# Substitutions in a minibinder against a ribonuclease P protein

The starting design is a 67-residue, three-helix minibinder that rests its first and third helices against the ribonuclease P protein component of Candidatus Aminicenantes.

Target sequence: MDERLRPVERIRRKKDFIELYRKGRRLRGRYFHLVFQPNGLEYSRMAVVVSRKIGKATVRNRLKRLVRELFRRNKNFLPGPLDLIFIAQGDAGERNREELAADFMAVLQKLAS

Starting design: QSEELIEERLDLFRAFLEEFAGLEEDEPEFKRYYNEFKKRILAARGASEEVYIDINYKFLKKVADIQ

Here is the predicted structure of the unmutated complex.
């Protein structure tokens, strides 16, 4: 029903982000680099980072919304509560929704195996 | 390759400065951190990805500790 990602499901503290980046496992997609690890919570948390290099604010915000939506819709497929960082690759801003969703799902599937 | 790995690290660091440190690209602080990081990671050209990750982590932490 609620289609928004709850505030607690975002990684907001600098320390949590940095620790995840250092200790997390890594998976590469074509348009997204994923860093992740178990978090010991009852729910998964995520961050999506998109540099200004990728495009204008509208393009970057669209990417962030898409990744958050895809995470929200698919978080129940995760193998337990995880912290995850999705890092947009250089040409991700030029891709349509279908291409980005396919890559997101491919990366998520690697995580589940 | 090495170029792709370096580009990924530059993108992550730029995004961290913008999203978590709240720095704008035109600010002197942004430029100092970014240029210092870029110089360091380029000096490590040819290194393993783990070396680039370690360099990235150290610079992220440096920014977070100051900010």
């Amino acid at each position: 029903m609620d289609e928004r990602l709850r505030p607690v499901e975002r990684i907001r503290r600098k320390k949590d982000f940095i620790e995840l980046y250092r200790k997390g496992r890594r998976l590469r997609g074509r348009y997204f680099h994923l860093v992740f690890q178990p978090n010991g919570l009852e729910y998964s948390r995520m961050a999506v980072v998109v540099s200004r290099k990728i495009g204008k604010a509208t393009v970057r915000n669209r990417l962030k919304r898409l990744v958050r939506e895809l995470f929200r819709r698919n978080k129940n497929f995760l193998p337990g509560p995880l912290d995850l960082i999705f890092i947009a690759q250089g040409d991700a801003g030029e891709r349509n929704r279908e291409e980005l969703a396919a890559d997101f799902m491919a990366v998520l599937q690697k995580l589940a195996s | 390759q090495s170029e792709e790995l370096i580009e990924e690290r530059l993108d992550l660091f730029r995004a961290f400065l913008e999203e978590f440190a709240g720095l704008e690209e035109d600010e002197p602080e942004f430029k100092r951190y970014y240029n210092e990081f870029k110089k360091r990671i380029l000096a490590a050209r040819g290194a393993s990805e783990e070396v680039y990750i370690d360099i990235n982590y150290k610079f992220l932490k440096k920014v977070a500790d100051i900010q």

Binder Leu12, Phe16, Phe20 and Leu60 cover the target's Phe17, Ile18 and Tyr21, while binder glutamates pair with surrounding arginines and lysines. All structures and binding effects described here are computed, with none measured in a laboratory.

## Phe20→Gln + Leu60→Tyr

Binder Phe20 lies against target Lys14 and Phe17, and binder Leu60 against target Ile18 and Tyr21. What if both become more polar?

Prediction: The modelled interaction gets much weaker, and the starting design remains the running best. The mutant cannot be placed reliably, possibly because this patch needs nonpolar cover.

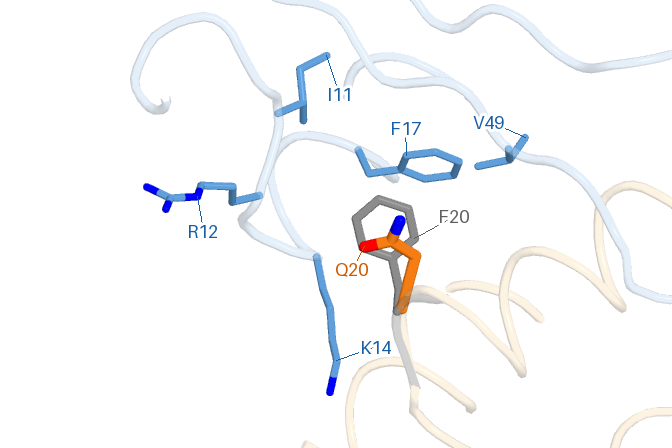
Phe20→Gln overlaid on the earlier pose, with the old side chain gray, the new one orange, and target Ile11, Arg12, Lys14, Phe17 and Val49 blue. Throughout, dashed lines are the polar contacts of just the one model drawn; the text counts only contacts that most of the models share.

## Ala15→Trp + Ile53→Trp

What do tryptophans do in place of Ala15, which touches target Val49, and Ile53, which touches target Tyr21 and Arg26?

Prediction: They are expected to diminish binding greatly and are dropped. No dependable arrangement emerges; either bulky ring may crowd the interface.

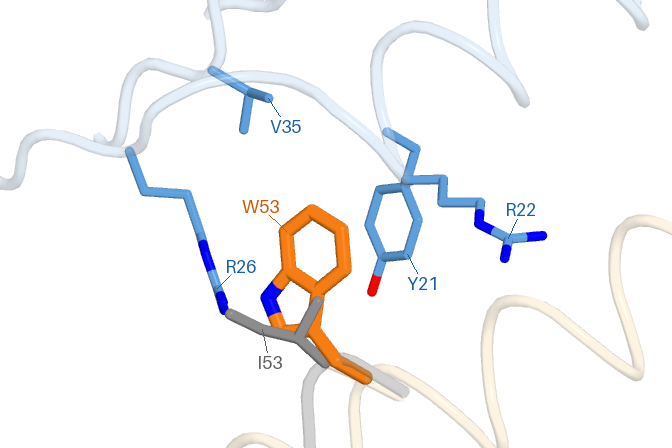
Ile53→Trp beside target Tyr21, Arg22, Arg26 and Val35.

## Glu49→Asp + Leu60→Tyr

Binder Glu49 forms a salt bridge with target Arg28. What if it shortens while tyrosine replaces Leu60 over target Ile18 and Tyr21?

Prediction: Modelled binding weakens, so neither is kept. The binder's placement is uncertain, but a shorter reach or a buried hydroxyl could be responsible.

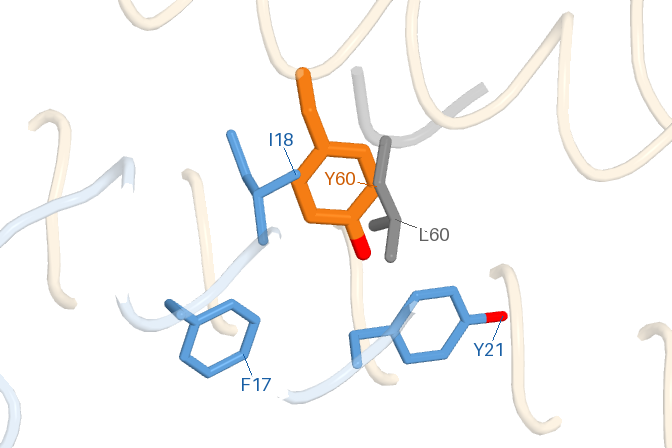
Leu60→Tyr beside target Phe17, Ile18 and Tyr21.

## Arg14→Phe + Lys39→Asn

Binder Arg14 sits near the similarly charged target Lys53, while Lys39, on the binder's second helix, makes no lasting contact. What follows when both lose their charge?

Prediction: The pair is predicted to boost binding and gives the new running best. Phe14 lies against target Arg52 and Arg60, and binder Glu7 and Asp11 gain polar contacts with that Arg52. Less repulsion and added packing probably help, though neither substitution is tried alone.

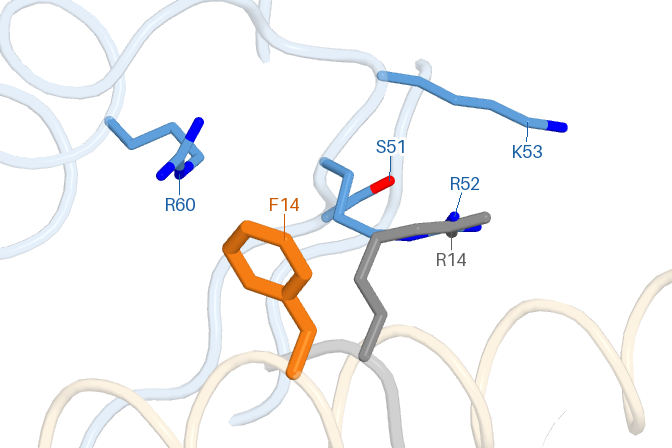
Arg14→Phe among target Ser51, Arg52, Lys53 and Arg60.

## Asp11→Asn + Tyr57→Phe

Binder Asp11 hydrogen-bonds to target Ser51 and the Arg52 backbone, and pairs with that arginine's charge. Binder Tyr57 touches target Ile18 and hydrogen-bonds to Arg22. What if the acid becomes an amide and the hydroxyl goes?

Prediction: Computed binding falls sharply, and the mutant is discarded. Asn11 keeps its hydrogen bonds but loses the salt bridge, and Phe57 keeps only its packing. Similar shape apparently cannot replace these polar interactions.

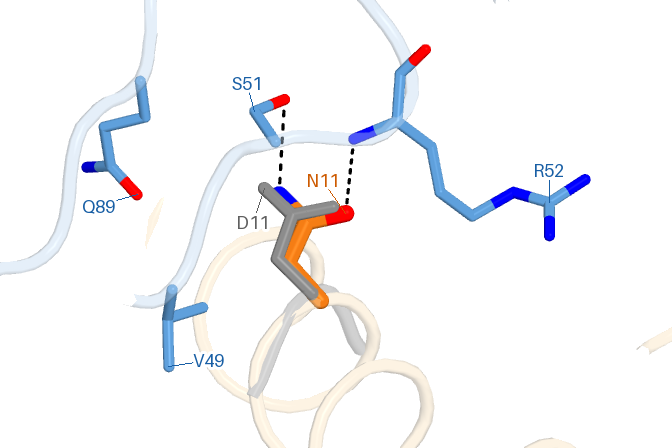
Asp11→Asn near target Val49, Ser51, Arg52 and Gln89.

## Glu8→Asp + Leu12→Tyr

Binder Glu8 reaches target Arg28, His33 and Ile87, and binder Leu12 meets target Phe17 and Tyr21. How does shortening one and enlarging the other play out?

Prediction: The modelled interaction gets weaker, leaving the running best unchanged. Tyr12 adds packing and a hydrogen bond to the target's Phe17 backbone, but Asp8 scarcely reaches the target. The losses may outweigh the gains.

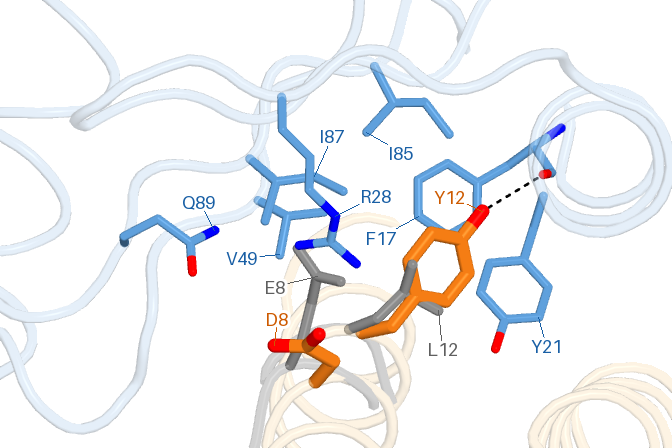
Glu8→Asp + Leu12→Tyr with target Phe17, Tyr21, Arg28 and Ile87.

## Leu60→Phe

What happens when a ring without a hydroxyl replaces binder Leu60 against target Ile18 and Tyr21?

Prediction: Expected binding stays about level, and leucine is retained. Phe60 also reaches target Phe17, while binder Leu12 leaves that residue for target Val49 and Ile87, suggesting that packing is merely redistributed.

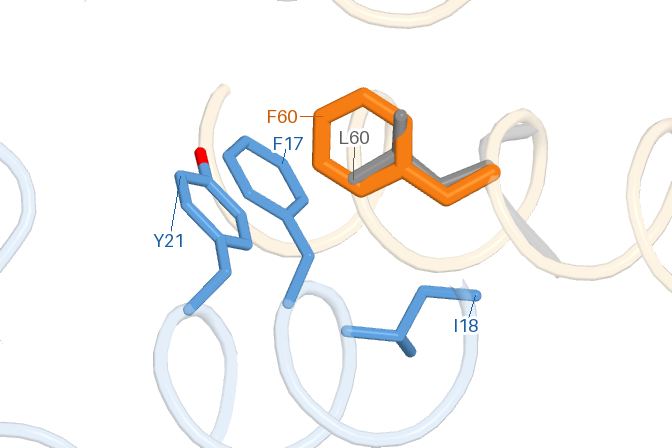
Leu60→Phe with target Phe17, Ile18 and Tyr21.

## Ala21→Tyr

Binder Ala21 only grazes target Lys14. What does a large aromatic side chain do here?

Prediction: It is predicted to diminish binding and is not adopted. Tyr21 does settle against target Lys14, so the contacts do not explain the decline.

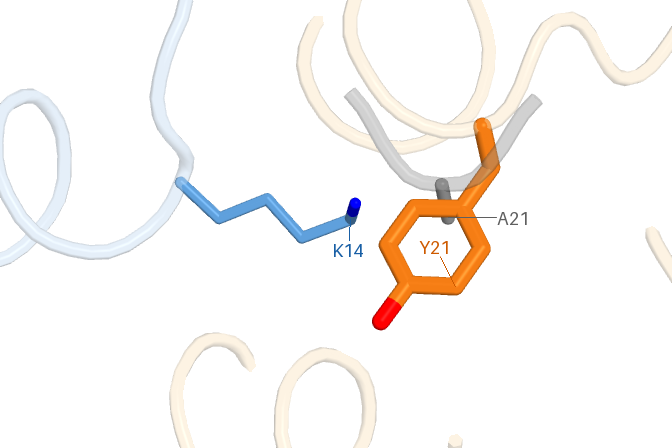
Ala21→Tyr next to target Lys14.

## Leu5→Gln + Phe20→Asp

Binder Leu5 brushes target Arg28, and binder Phe20 now nestles among target Ile11, Arg12, Arg13, Lys14 and Phe17. How do polar replacements fare?

Prediction: Modelled binding becomes far weaker, and both are dropped. No trustworthy pose is found. Despite the nearby positive charges, the site around binder position 20 seems to prefer a ring to an acid.

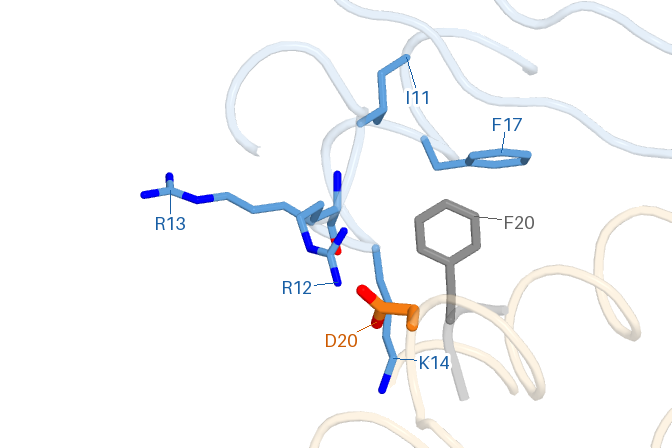
Phe20→Asp among target Ile11, Arg12, Arg13, Lys14 and Phe17.

## Arg9→Gln

Binder Arg9 touches and hydrogen-bonds to target Tyr21, close to target Arg26. What does a neutral amide change?

Prediction: This substitution is predicted to boost binding greatly and joins the running best. Gln9 preserves the hydrogen bond, so the gain likely comes from removing a positive charge beside a positive surface.

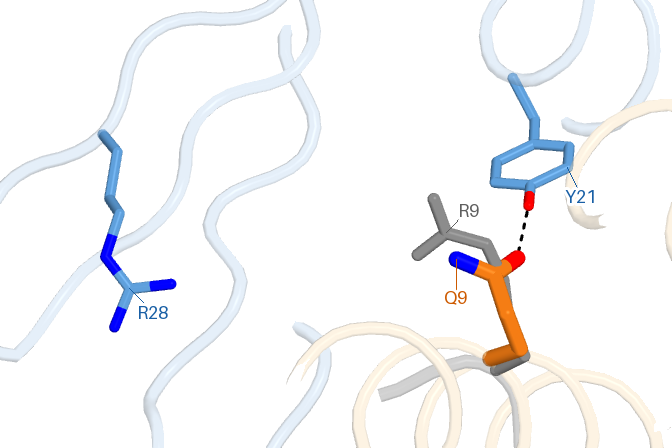
Arg9→Gln near target Tyr21 and Arg28.

## Glu8→Gln + Asp11→Glu

Binder Glu8 now hydrogen-bonds to target His33 and Gln89, and binder Asp11 to target Ser51 and the Arg52 backbone. What if the first turns neutral and the second lengthens?

Prediction: The computed interaction gets much weaker, so the running best stands. Gln8 loses target His33. Glu11 forms a salt bridge with target Arg52, but binder Glu18 loses its bridges to target Arg60 and Lys64. This network may depend on both charge and length.

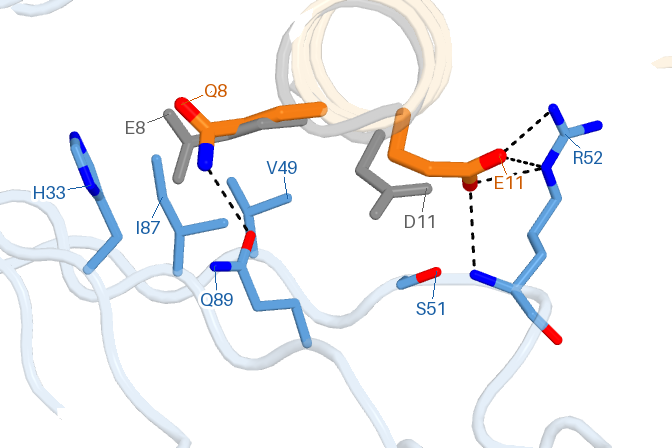
Glu8→Gln + Asp11→Glu with target His33, Ser51, Arg52 and Gln89.

## Gln9→Val + Asp54→Gln

Binder Gln9 hydrogen-bonds to target Tyr21, whereas binder Asp54 has no consistent partner. What comes of replacing both?

Prediction: Binding is expected to diminish, and neither is kept. Val9 hardly meets target Tyr21, and Gln54 only skims target Arg22. The lost hydrogen bond or the lost negative charge could account for this.

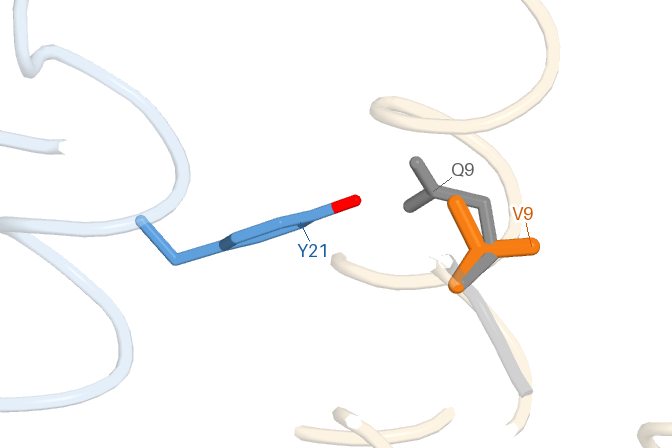
Gln9→Val beside target Tyr21.

## Glu8→Ser + Tyr34→Gln

Binder Glu8 contacts target His33, Ile87 and Gln89, while binder Tyr34 hydrogen-bonds to target Arg52. What if both shrink?

Prediction: A large drop in modelled binding rules this mutant out. Ser8 and Gln34 make only glancing contact, probably being too short to reach the former partners.

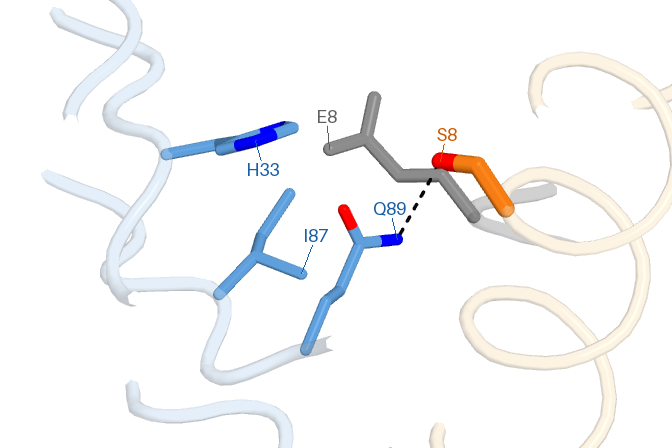
Glu8→Ser near target His33, Ile87 and Gln89.

## Phe14→Glu + Asn56→Tyr

Binder Phe14 leans on target Arg52 and Arg60, and binder Asn56 on target Tyr21. How do an acid and a tyrosine compare?

Prediction: Together they are predicted to diminish binding strongly and are set aside. Glu14 gains a salt bridge to target Arg52 but leaves Arg60, while Tyr56 still touches target Tyr21. A flat ring may suit these arginines better, or the bulkier Tyr56 may be at fault.

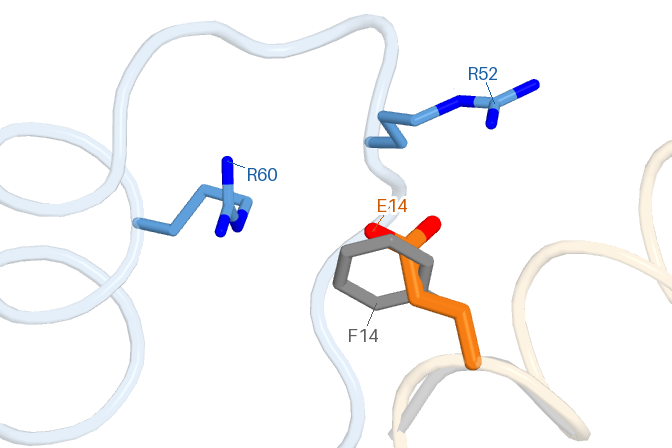
Phe14→Glu with target Arg52 and Arg60.

## Glu8→Lys

What does reversing the charge do to binder Glu8, which rests on target Ile87 and hydrogen-bonds to His33 and Gln89?

Prediction: The modelled interaction gets far weaker, and glutamate stays. Of those partners, Lys8 keeps only His33, and the positive target probably repels it.

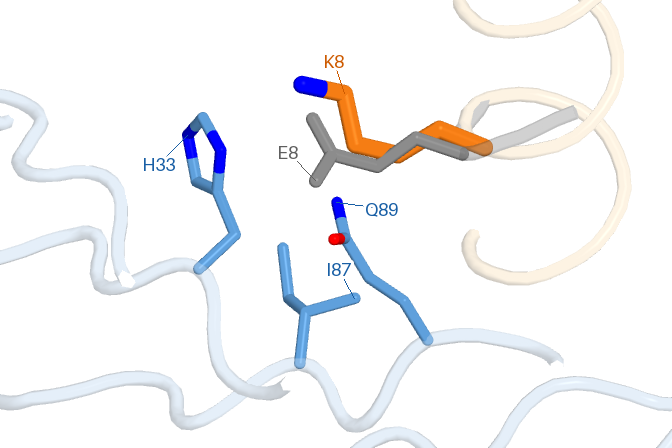
Glu8→Lys beside target His33, Ile87 and Gln89.

## Phe16→Met + Phe20→Ser

Binder Phe16 covers target Lys14, Phe17 and Ile18, and binder Phe20 covers target Ile11 through Lys14 and Phe17. What happens without these rings?

Prediction: Computed binding weakens greatly, so both rings are retained. Met16 loses target Ile18, Ser20 merely brushes target Arg12, and the binder shifts. The rings likely hold the first helix in position.

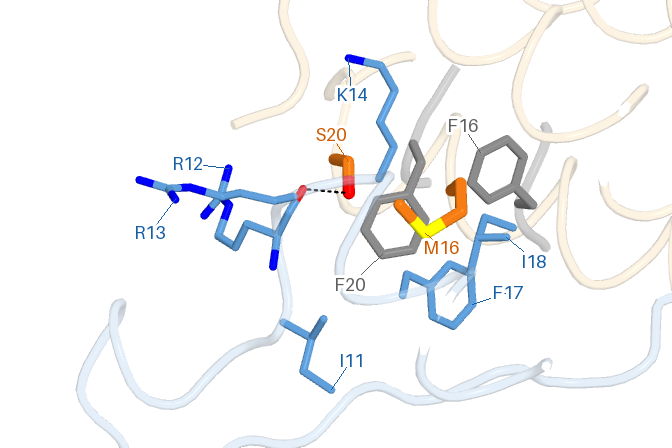
Phe16→Met + Phe20→Ser with target Ile11, Arg12, Arg13, Lys14, Phe17 and Ile18.

## Leu12→Val + Leu60→Met

Binder Leu12 touches target Phe17 and Tyr21, and binder Leu60 touches target Ile18 and Tyr21. What if both change shape but stay nonpolar?

Prediction: The modelled interaction gets stronger, making this mutant the running best. Val12 keeps the same partners, and Met60 adds target Phe17. A smaller valine and a flexible methionine may fit together better, though their effects cannot be separated.

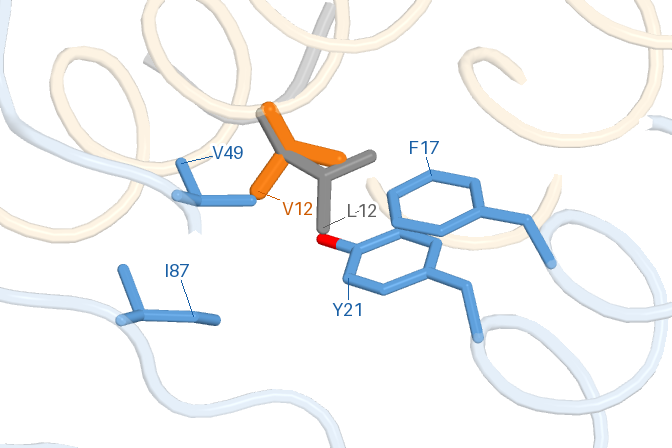
Leu12→Val among target Phe17, Tyr21, Val49 and Ile87.

## Arg9→Gln + Leu12→Val + Arg14→Phe + Lys39→Asn + Leu60→Met

The overall best design carries these five substitutions. Its interface is modelled with confidence, and its predicted binding is far stronger than that of the starting design.

Final design: QSEELIEEQLDVFFAFLEEFAGLEEDEPEFKRYYNEFKNRILAARGASEEVYIDINYKFMKKVADIQ

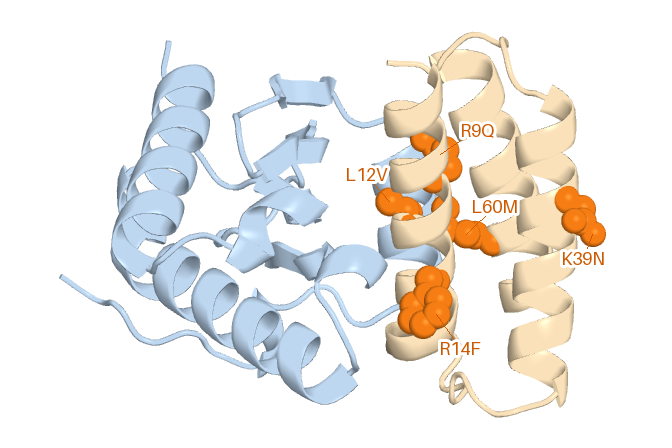
The final complex, with the target pale blue, the binder pale orange and the substituted side chains as orange spheres.

## What does this target want from a binder?

The predictions favor nonpolar cover over target Phe17, Ile18 and Tyr21, supplied by binder Phe16 and Phe20, a compact residue at 12 and methionine at 60. Every mutant lacking Phe20 fares much worse, though each carries a second substitution.

Around that core, they favor a binder suited to a positive surface: Glu8 reaching target His33, Asp11 at target Ser51 and Arg52, and Glu18 pairing with target Arg60 and Lys64. Binder position 9 does best with a neutral hydrogen-bonding side chain, and position 14 with an aromatic ring.

They disfavor positive charge at binder positions 8, 9 and 14, and tyrosine at 21. Paired substitutions also caution, less directly, against shortening Glu8, placing tyrosine at 60, or adding tryptophans at 15 and 53.